Single substitutions in a minibinder directed at HypA

The target was the hydrogenase maturation nickel metallochaperone HypA from the Patescibacteria group.

Target sequence: MHDLHLADKIIKQILEFGRQNNLQKIKSAYIKIGDIFEHGETISPENLQFNLIILSKATLAEGAKYEVEKMDNLGEYEIVEIEG

Starting minibinder sequence: QNLAEKYEELYKIFGRKKIEGYIEDAKILARSLLERSEEVKKAKNIDDLMKIARKVLEKDIAPLIEGFEKVGLTLEDVLEIVRQEYEKRLANQ

Predicted complex (target, then binder):
Amino acid sequence: MHDLHLADKIIKQILEFGRQNNLQKIKSAYIKIGDIFEHGETISPENLQFNLIILSKATLAEGAKYEVEKMDNLGEYEIVEIEG
Amino acid sequence: QNLAEKYEELYKIFGRKKIEGYIEDAKILARSLLERSEEVKKAKNIDDLMKIARKVLEKDIAPLIEGFEKVGLTLEDVLEIVRQEYEKRLANQ
Repeated sequence: MHDLHLADKIIKQILEFGRQNNLQKIKSAYIKIGDIFEHGETISPENLQFNLIILSKATLAEGAKYEVEKMDNLGEYEIVEIEG
Repeated sequence: QNLAEKYEELYKIFGRKKIEGYIEDAKILARSLLERSEEVKKAKNIDDLMKIARKVLEKDIAPLIEGFEKVGLTLEDVLEIVRQEYEKRLANQ
């Protein structure tokens, strides 16, 4: 199952960061994801990456390299780095 | 068949909580298209918008549509959700 809630939240934060820092394009974003449960399942790094690609279409974050890495935290994620 | 009748059938087959999750995901996708897709935002009327949305859904997000189909939510159902979200936006203007 594809879960879009987290990816939507993350894309909004990436776009806000880009606007606040006057970036013309987002080249990459690095995200760490802990154990987040949505719809009774944990969100895998691969599913989050795919959903970020989908939701970034037609934005300044389109075509960015999304790196998603698992971390040992319950219910947390972190946007570690955004490059413009 | 309208979406409300479709949802009632799916609730019986797959369970209400599961289907409500997929419906919410489809609404998020619809809102993303309406808010962020430059092609969709250039639509001149509802018929034009639906043609554009169909092409985007079929071409760029086919794997995501396959996920909805596992619980009986077809491309046509997702497109109707896009229409409903668009109409809500017009009503709020």

All structures and binding effects described here came from computation rather than measurement.

The first design, p.Ile28Ala in helix 2 of the binder, was flagged as probably binding more loosely than the starting sequence. Alanine removed most of a branched hydrophobic side chain, but neither sequence could be placed reliably on the target, so no contact explained the difference. The starting sequence remained the template, the best design so far and the basis for the next substitution.

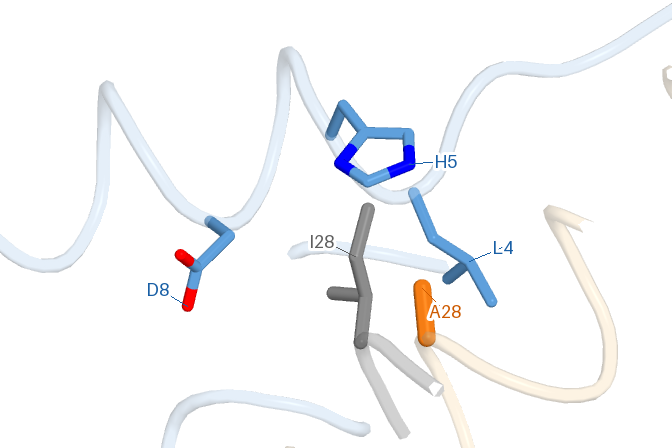
The binder's p.Ile28Ala substitution, with the old side chain in gray, the new one in orange, and target residues Leu4, His5 and Asp8 in blue. Only one of the repeated predictions is pictured each time, with dashes for its possible hydrogen bonds; the text follows the consensus of the predictions, so the two can differ.

The p.Asp25Glu variant, also in helix 2, was predicted to bind the target worse. It lengthened the side chain by a methylene group while keeping its charge. The binding mode stayed uncertain, and aspartate was retained.

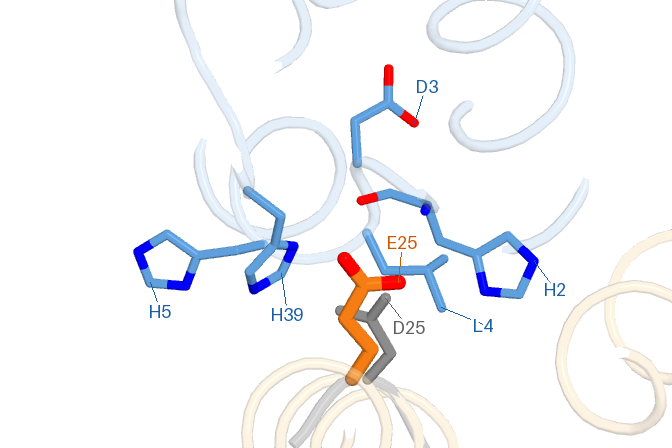
Close-up of p.Asp25Glu with target residues His2, Asp3, Leu4, His5 and His39.

When p.Glu38Gln was introduced into helix 3, the prediction was looser binding. A neutral amide replaced a carboxylate of similar size, but without a dependable structure the loss could not be traced to a contact. The template was unchanged.

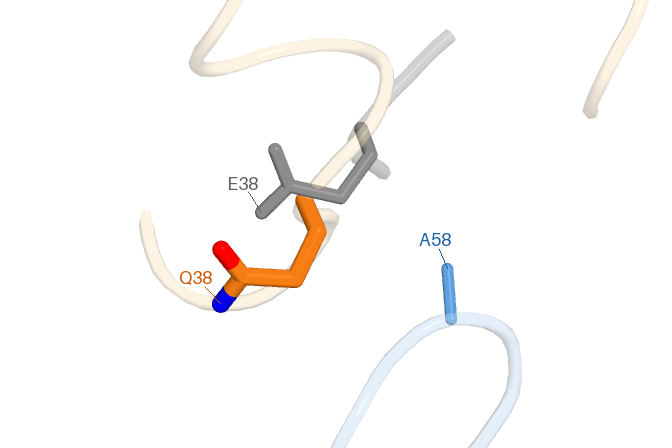
Close-up of p.Glu38Gln with target residue Ala58.

In models of the complex, the p.Ile28His variant bound less favorably than the template. A polar ring at this helix 2 position left the binder's placement as unresolved as alanine had, and isoleucine was kept.

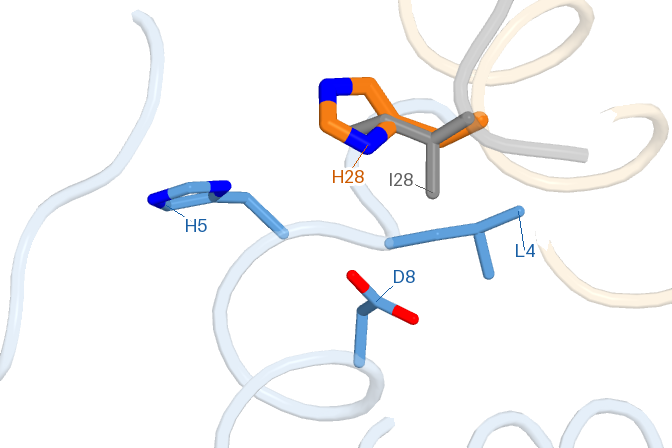
The p.Ile28His substitution beside target residues Leu4, His5 and Asp8.

For p.Ile61Lys in helix 4, predicted binding improved relative to the template. The binder now adopted a well-defined position, with Lys61 hydrogen bonding to the backbone of target Ile54. Lysine has a long, flexible side chain ending in a hydrogen bond donor, which may suit exposed backbone better than isoleucine's hydrocarbon does. This design became the template.

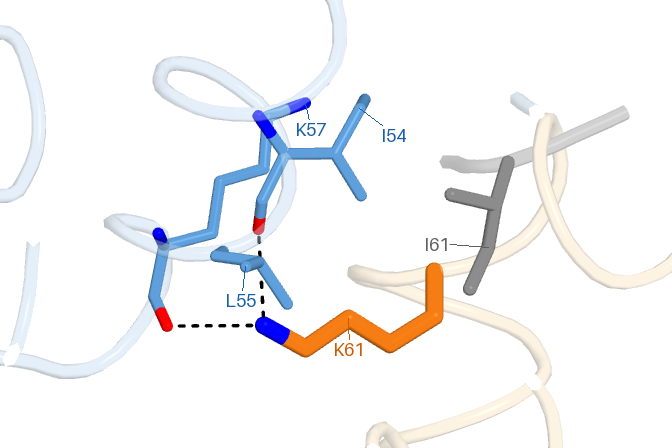
The p.Ile61Lys substitution beside target residues Ile54, Leu55 and Lys57.

The affinity of the p.Pro63Glu variant, in helix 4, was estimated to be lower than that of the template. Pro63 had rested against target Phe50 and Ile54, whereas the variant had no reliable placement. A carboxylate was probably a poor partner for this hydrophobic patch, and the substitution was dropped.

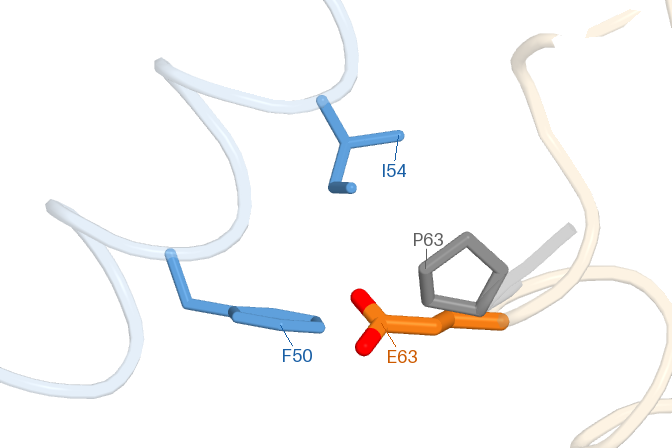
Close-up of p.Pro63Glu with target residues Phe50 and Ile54.

At the same position, p.Pro63Ala was flagged as probably looser in binding than the template. The complex again became uncertain, so added charge could not account for both results. Proline, which was retained, may supply a fit against target Phe50 and Ile54, or a local backbone shape, that neither replacement reproduced.

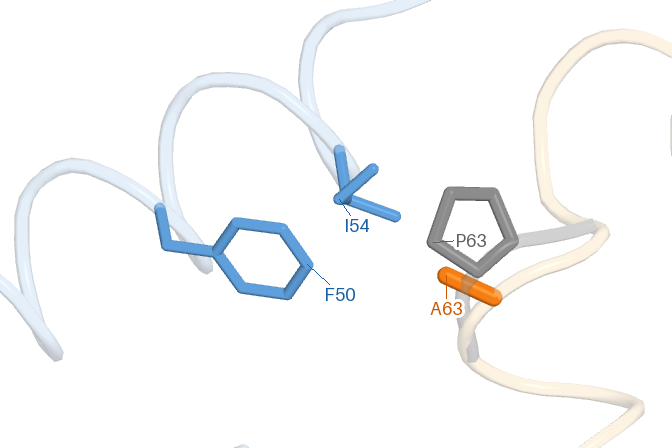
Close-up of p.Pro63Ala with target residues Phe50 and Ile54.

The p.Asp25Leu variant in helix 2 was predicted to bind the target far worse. Asp25 had lain against target His2 and Leu4 and hydrogen bonded to the backbone of target Asp3 and Leu4. A leucine side chain cannot accept such bonds, which plausibly explained why the variant lost a defined binding mode. It was discarded.

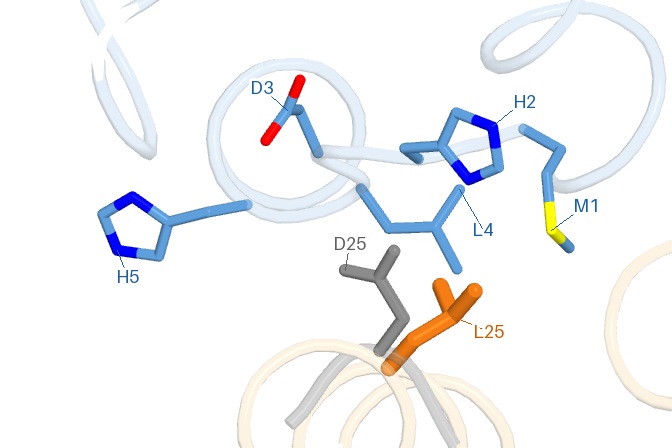
The p.Asp25Leu variant laid onto the earlier design's pose, with target residues Met1 through His5.

Introducing p.Leu64Thr into helix 4 gave much looser predicted binding. Leu64 had packed against target Leu4 and Ile54, bridging two separate helices, while the variant could not be positioned with confidence. The shorter, more polar threonine probably could not fill this hydrophobic space, and leucine stayed.

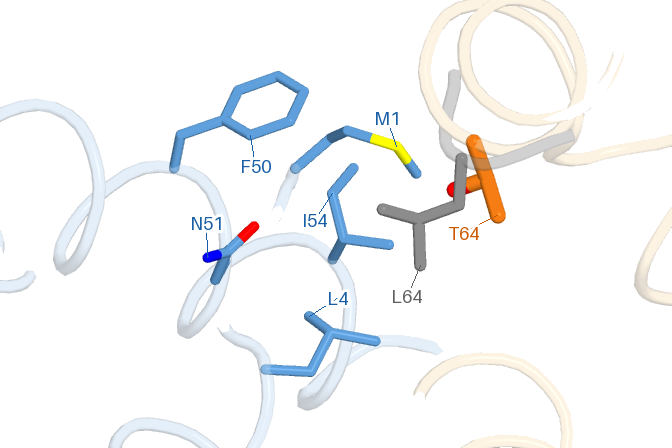
The p.Leu64Thr variant laid onto the earlier design's pose, with target residues Met1, Leu4, Phe50, Asn51 and Ile54.

Modelled with the target, the p.Ile28Thr variant in helix 2 bound less favorably than the template. Ile28 had nestled against target Leu4, His5 and Asp8, and with threonine the arrangement became uncertain. Together with the alanine and histidine results, this suggested a need for aliphatic bulk. The template was kept.

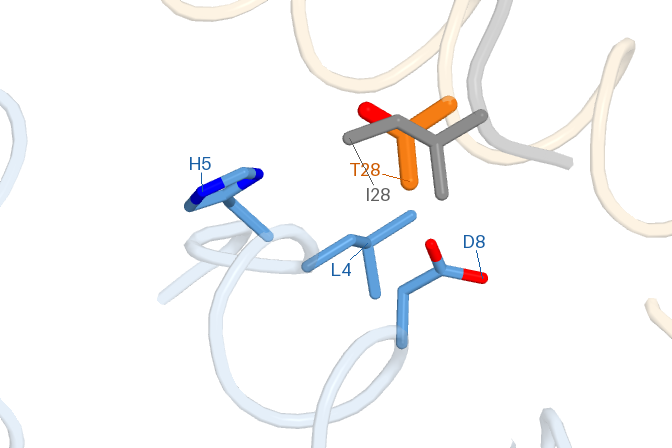
The p.Ile28Thr substitution beside target residues Leu4, His5 and Asp8.

With p.Ser37Asn, in the loop between binder helices 2 and 3, computed binding improved. Serine had only grazed target Ala58, whereas the longer asparagine hydrogen bonded to the backbone of target Lys57. Binder Arg31 also gained a salt bridge with target Asp8, and binder Glu38 gained packing and a backbone-to-backbone hydrogen bond with target Ala58. Binder Arg36 lost its contact with the like-charged target Lys12, and binder Lys61 lost its hydrogen bond. The benefit may therefore have come from a wider adjustment around the loop. This design became the template.

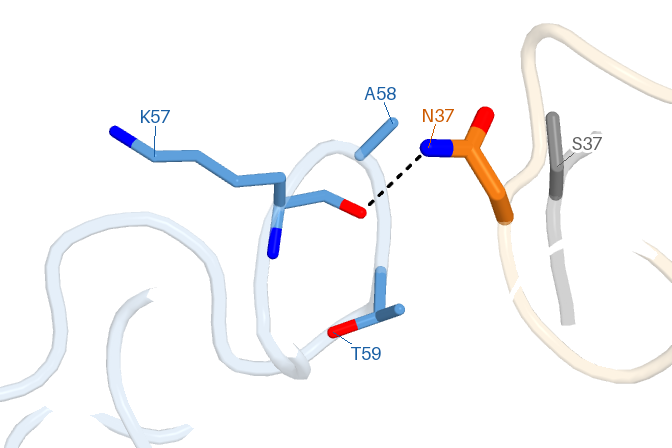
Close-up of p.Ser37Asn with target residues Lys57, Ala58 and Thr59.

The affinity of the p.Glu39Pro variant, in helix 3, was estimated to be higher than that of the template. The contacts did not readily explain this, since glutamate had packed against target Ala58 and proline scarcely reached it. Binder Lys61 recovered its hydrogen bond, but binder Arg36 returned to target Lys12, and the binder lost the Arg31 salt bridge, the Asn37 hydrogen bond and the Glu38 packing. The substitution was carried forward.

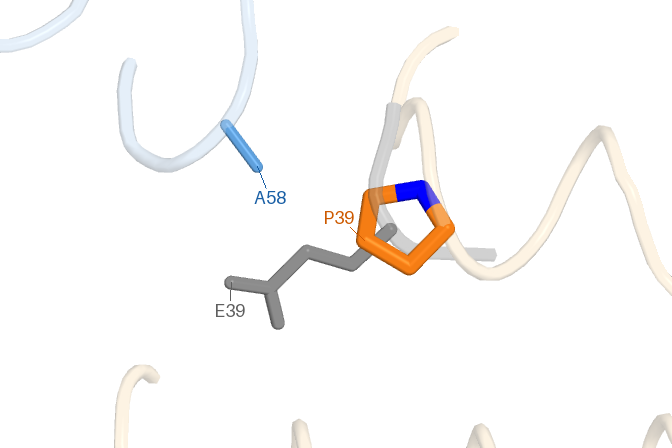
Close-up of p.Glu39Pro with target residue Ala58.

The loop substitution p.Arg36Tyr was flagged as probably binding more tightly than the template. Arginine had formed a salt bridge with target Asp8 and packed against target Lys12 and Leu15, bringing two positive charges together. Tyrosine hydrogen bonded to Asp8 instead and extended the packing to target Ile11. Binder Glu35 gained a salt bridge with target Lys12, although it also approached the like-charged Asp8, and binder Glu38 again packed against target Ala58. A neutral ring with a polar tip probably suited this partly hydrophobic surface while relieving repulsion. This design became the template.

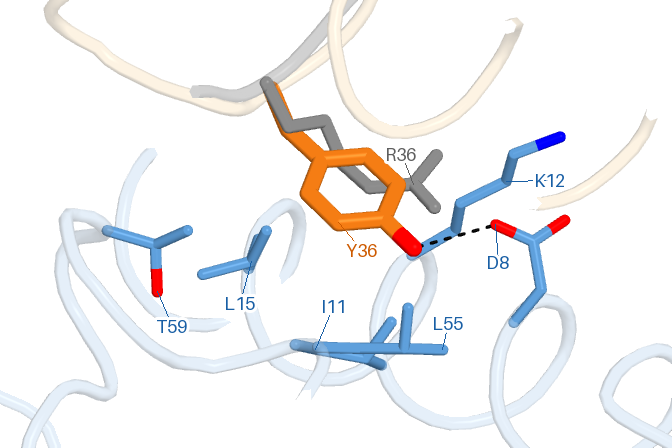
The p.Arg36Tyr substitution among target residues Asp8, Ile11, Lys12, Leu15, Leu55 and Thr59.

In the modelled complex, the p.Pro39Ser variant in helix 3 bound about as favorably as the template. Proline by now packed against target Ala58, which serine only brushed. The earlier gain at this position may thus have owed more to removing glutamate than to proline's rigidity. Proline was retained.

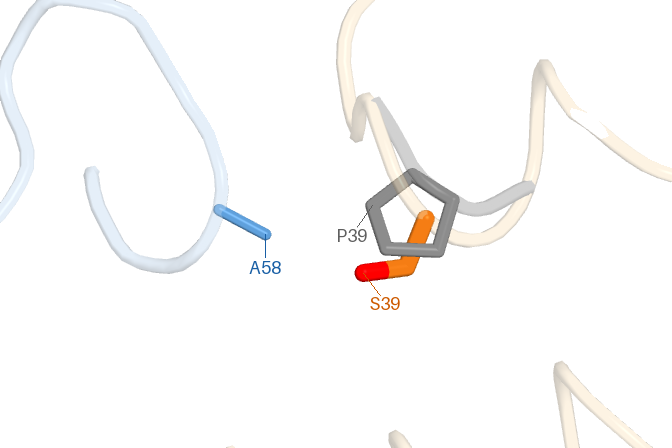
Close-up of p.Pro39Ser with target residue Ala58.

For p.Glu24Gln in helix 2, predicted binding was essentially unchanged. Glutamate had made only marginal contact with target His39, and glutamine had no consistent partner on the target. The charge at this peripheral position appeared to matter little, and the template stood.

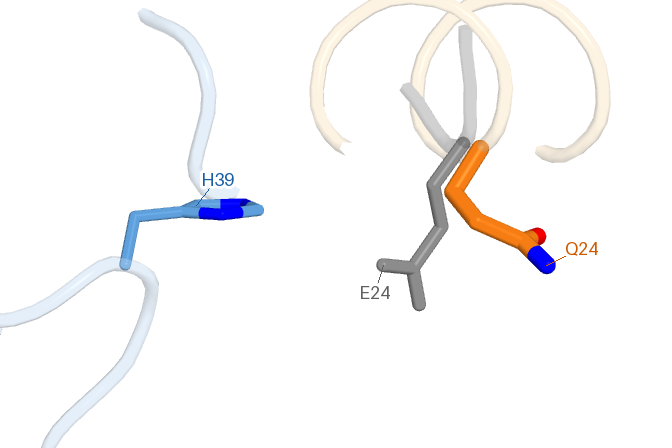
Close-up of p.Glu24Gln with target residue His39.

The affinity of the p.Lys61Val variant, in helix 4, was estimated to be lower than that of the template. Valine packed against target Ile54 but lacked lysine's hydrogen bond to its backbone. Binder Glu38 also lost its packing with target Ala58, and binder Glu35 moved away from target Asp8. Since both valine and isoleucine fared worse, reach and polarity seemed more useful here than branched hydrophobic bulk. Lysine was kept.

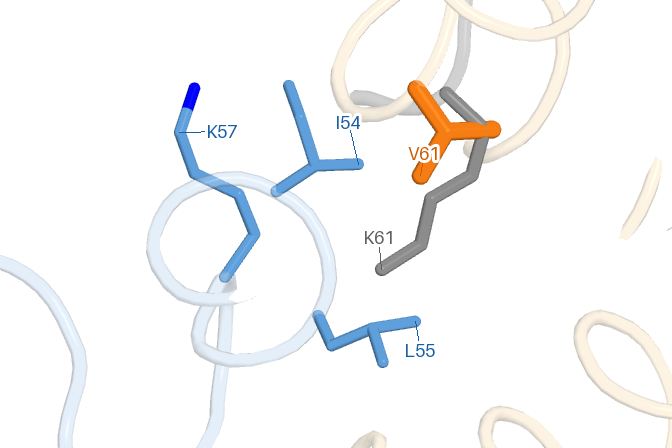
The p.Lys61Val substitution beside target residues Ile54, Leu55 and Lys57.

In helix 2, p.Tyr22Trp was flagged as probably indistinguishable from the template in binding. Tyrosine had packed against target Met1 and hydrogen bonded to its backbone. The larger tryptophan lost that bond but contacted both Met1 and His2 of the target, so broader packing may have offset the loss. Tyrosine remained.

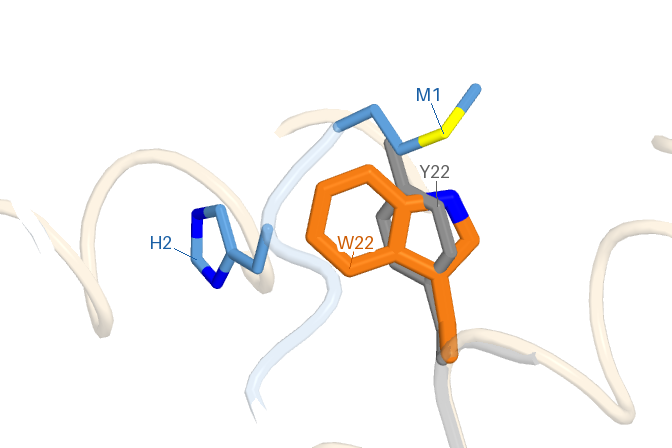
Close-up of p.Tyr22Trp with target residues Met1 and His2.

The p.Asp25Glu variant, made this time on the current template, was predicted to bind about as well. Aspartate had packed against target Leu4 and bonded to its backbone, close to the like-charged target Asp3. Glutamate packed against target Met1, Asp3 and Leu4 and bonded to the backbone of the latter two, while binder Leu64 gained contact with target His2. However, the longer side chain approached the negative charge of target Glu38, perhaps cancelling these gains. The same substitution had been unfavorable in the starting sequence, suggesting that its effect depended on context. It was not adopted.

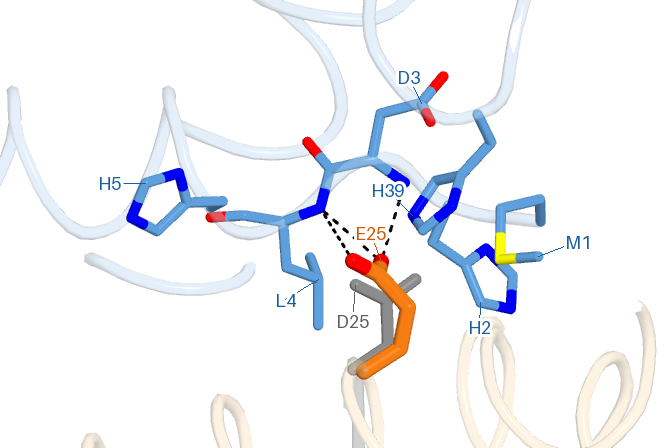
Close-up of p.Asp25Glu with target residues Met1 through His5 and His39.

The best design overall combined p.Arg36Tyr, p.Ser37Asn, p.Glu39Pro and p.Ile61Lys. It was predicted to bind far better than the starting sequence, with a confidently modelled interface.

Final minibinder sequence: QNLAEKYEELYKIFGRKKIEGYIEDAKILARSLLEYNEPVKKAKNIDDLMKIARKVLEKDKAPLIEGFEKVGLTLEDVLEIVRQEYEKRLANQ

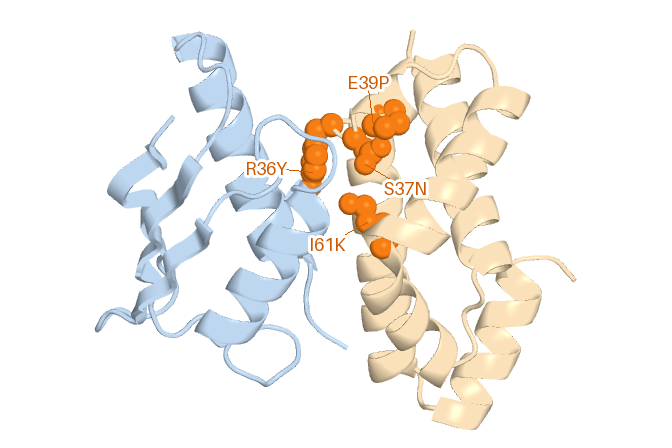
The whole final complex, with the target in pale blue, the binder in pale orange, and side chains that differ from the start as orange spheres.

Taken together, the predictions favored a nonpolar center flanked by hydrogen bonds to the target's backbone. Binder Ile28, Pro63 and Leu64 covered target Leu4, Phe50 and Ile54, with bulky aliphatic residues preferred at positions 28 and 64 and proline at 63. On the flanks, binder position 25 favored a carboxylate facing the target's N-terminal backbone, and position 61 a long donor such as lysine near the backbone of target Ile54. In the binder's loop, tyrosine at 36 suited the surface formed by target Asp8, Ile11, Lys12 and Leu15. Asparagine was preferred to serine at 37, although its hydrogen bond did not persist.

Binder positions 22 and 24 tolerated conservative substitutions, and position 39 accepted proline or serine. The predictions argued against glutamate at 39, a positive charge at 36 beside target Lys12, branched hydrophobic residues at 61, and smaller or more polar residues in the nonpolar center. The largest predicted penalties came from replacing the carboxylate at 25 with leucine and the leucine at 64 with threonine.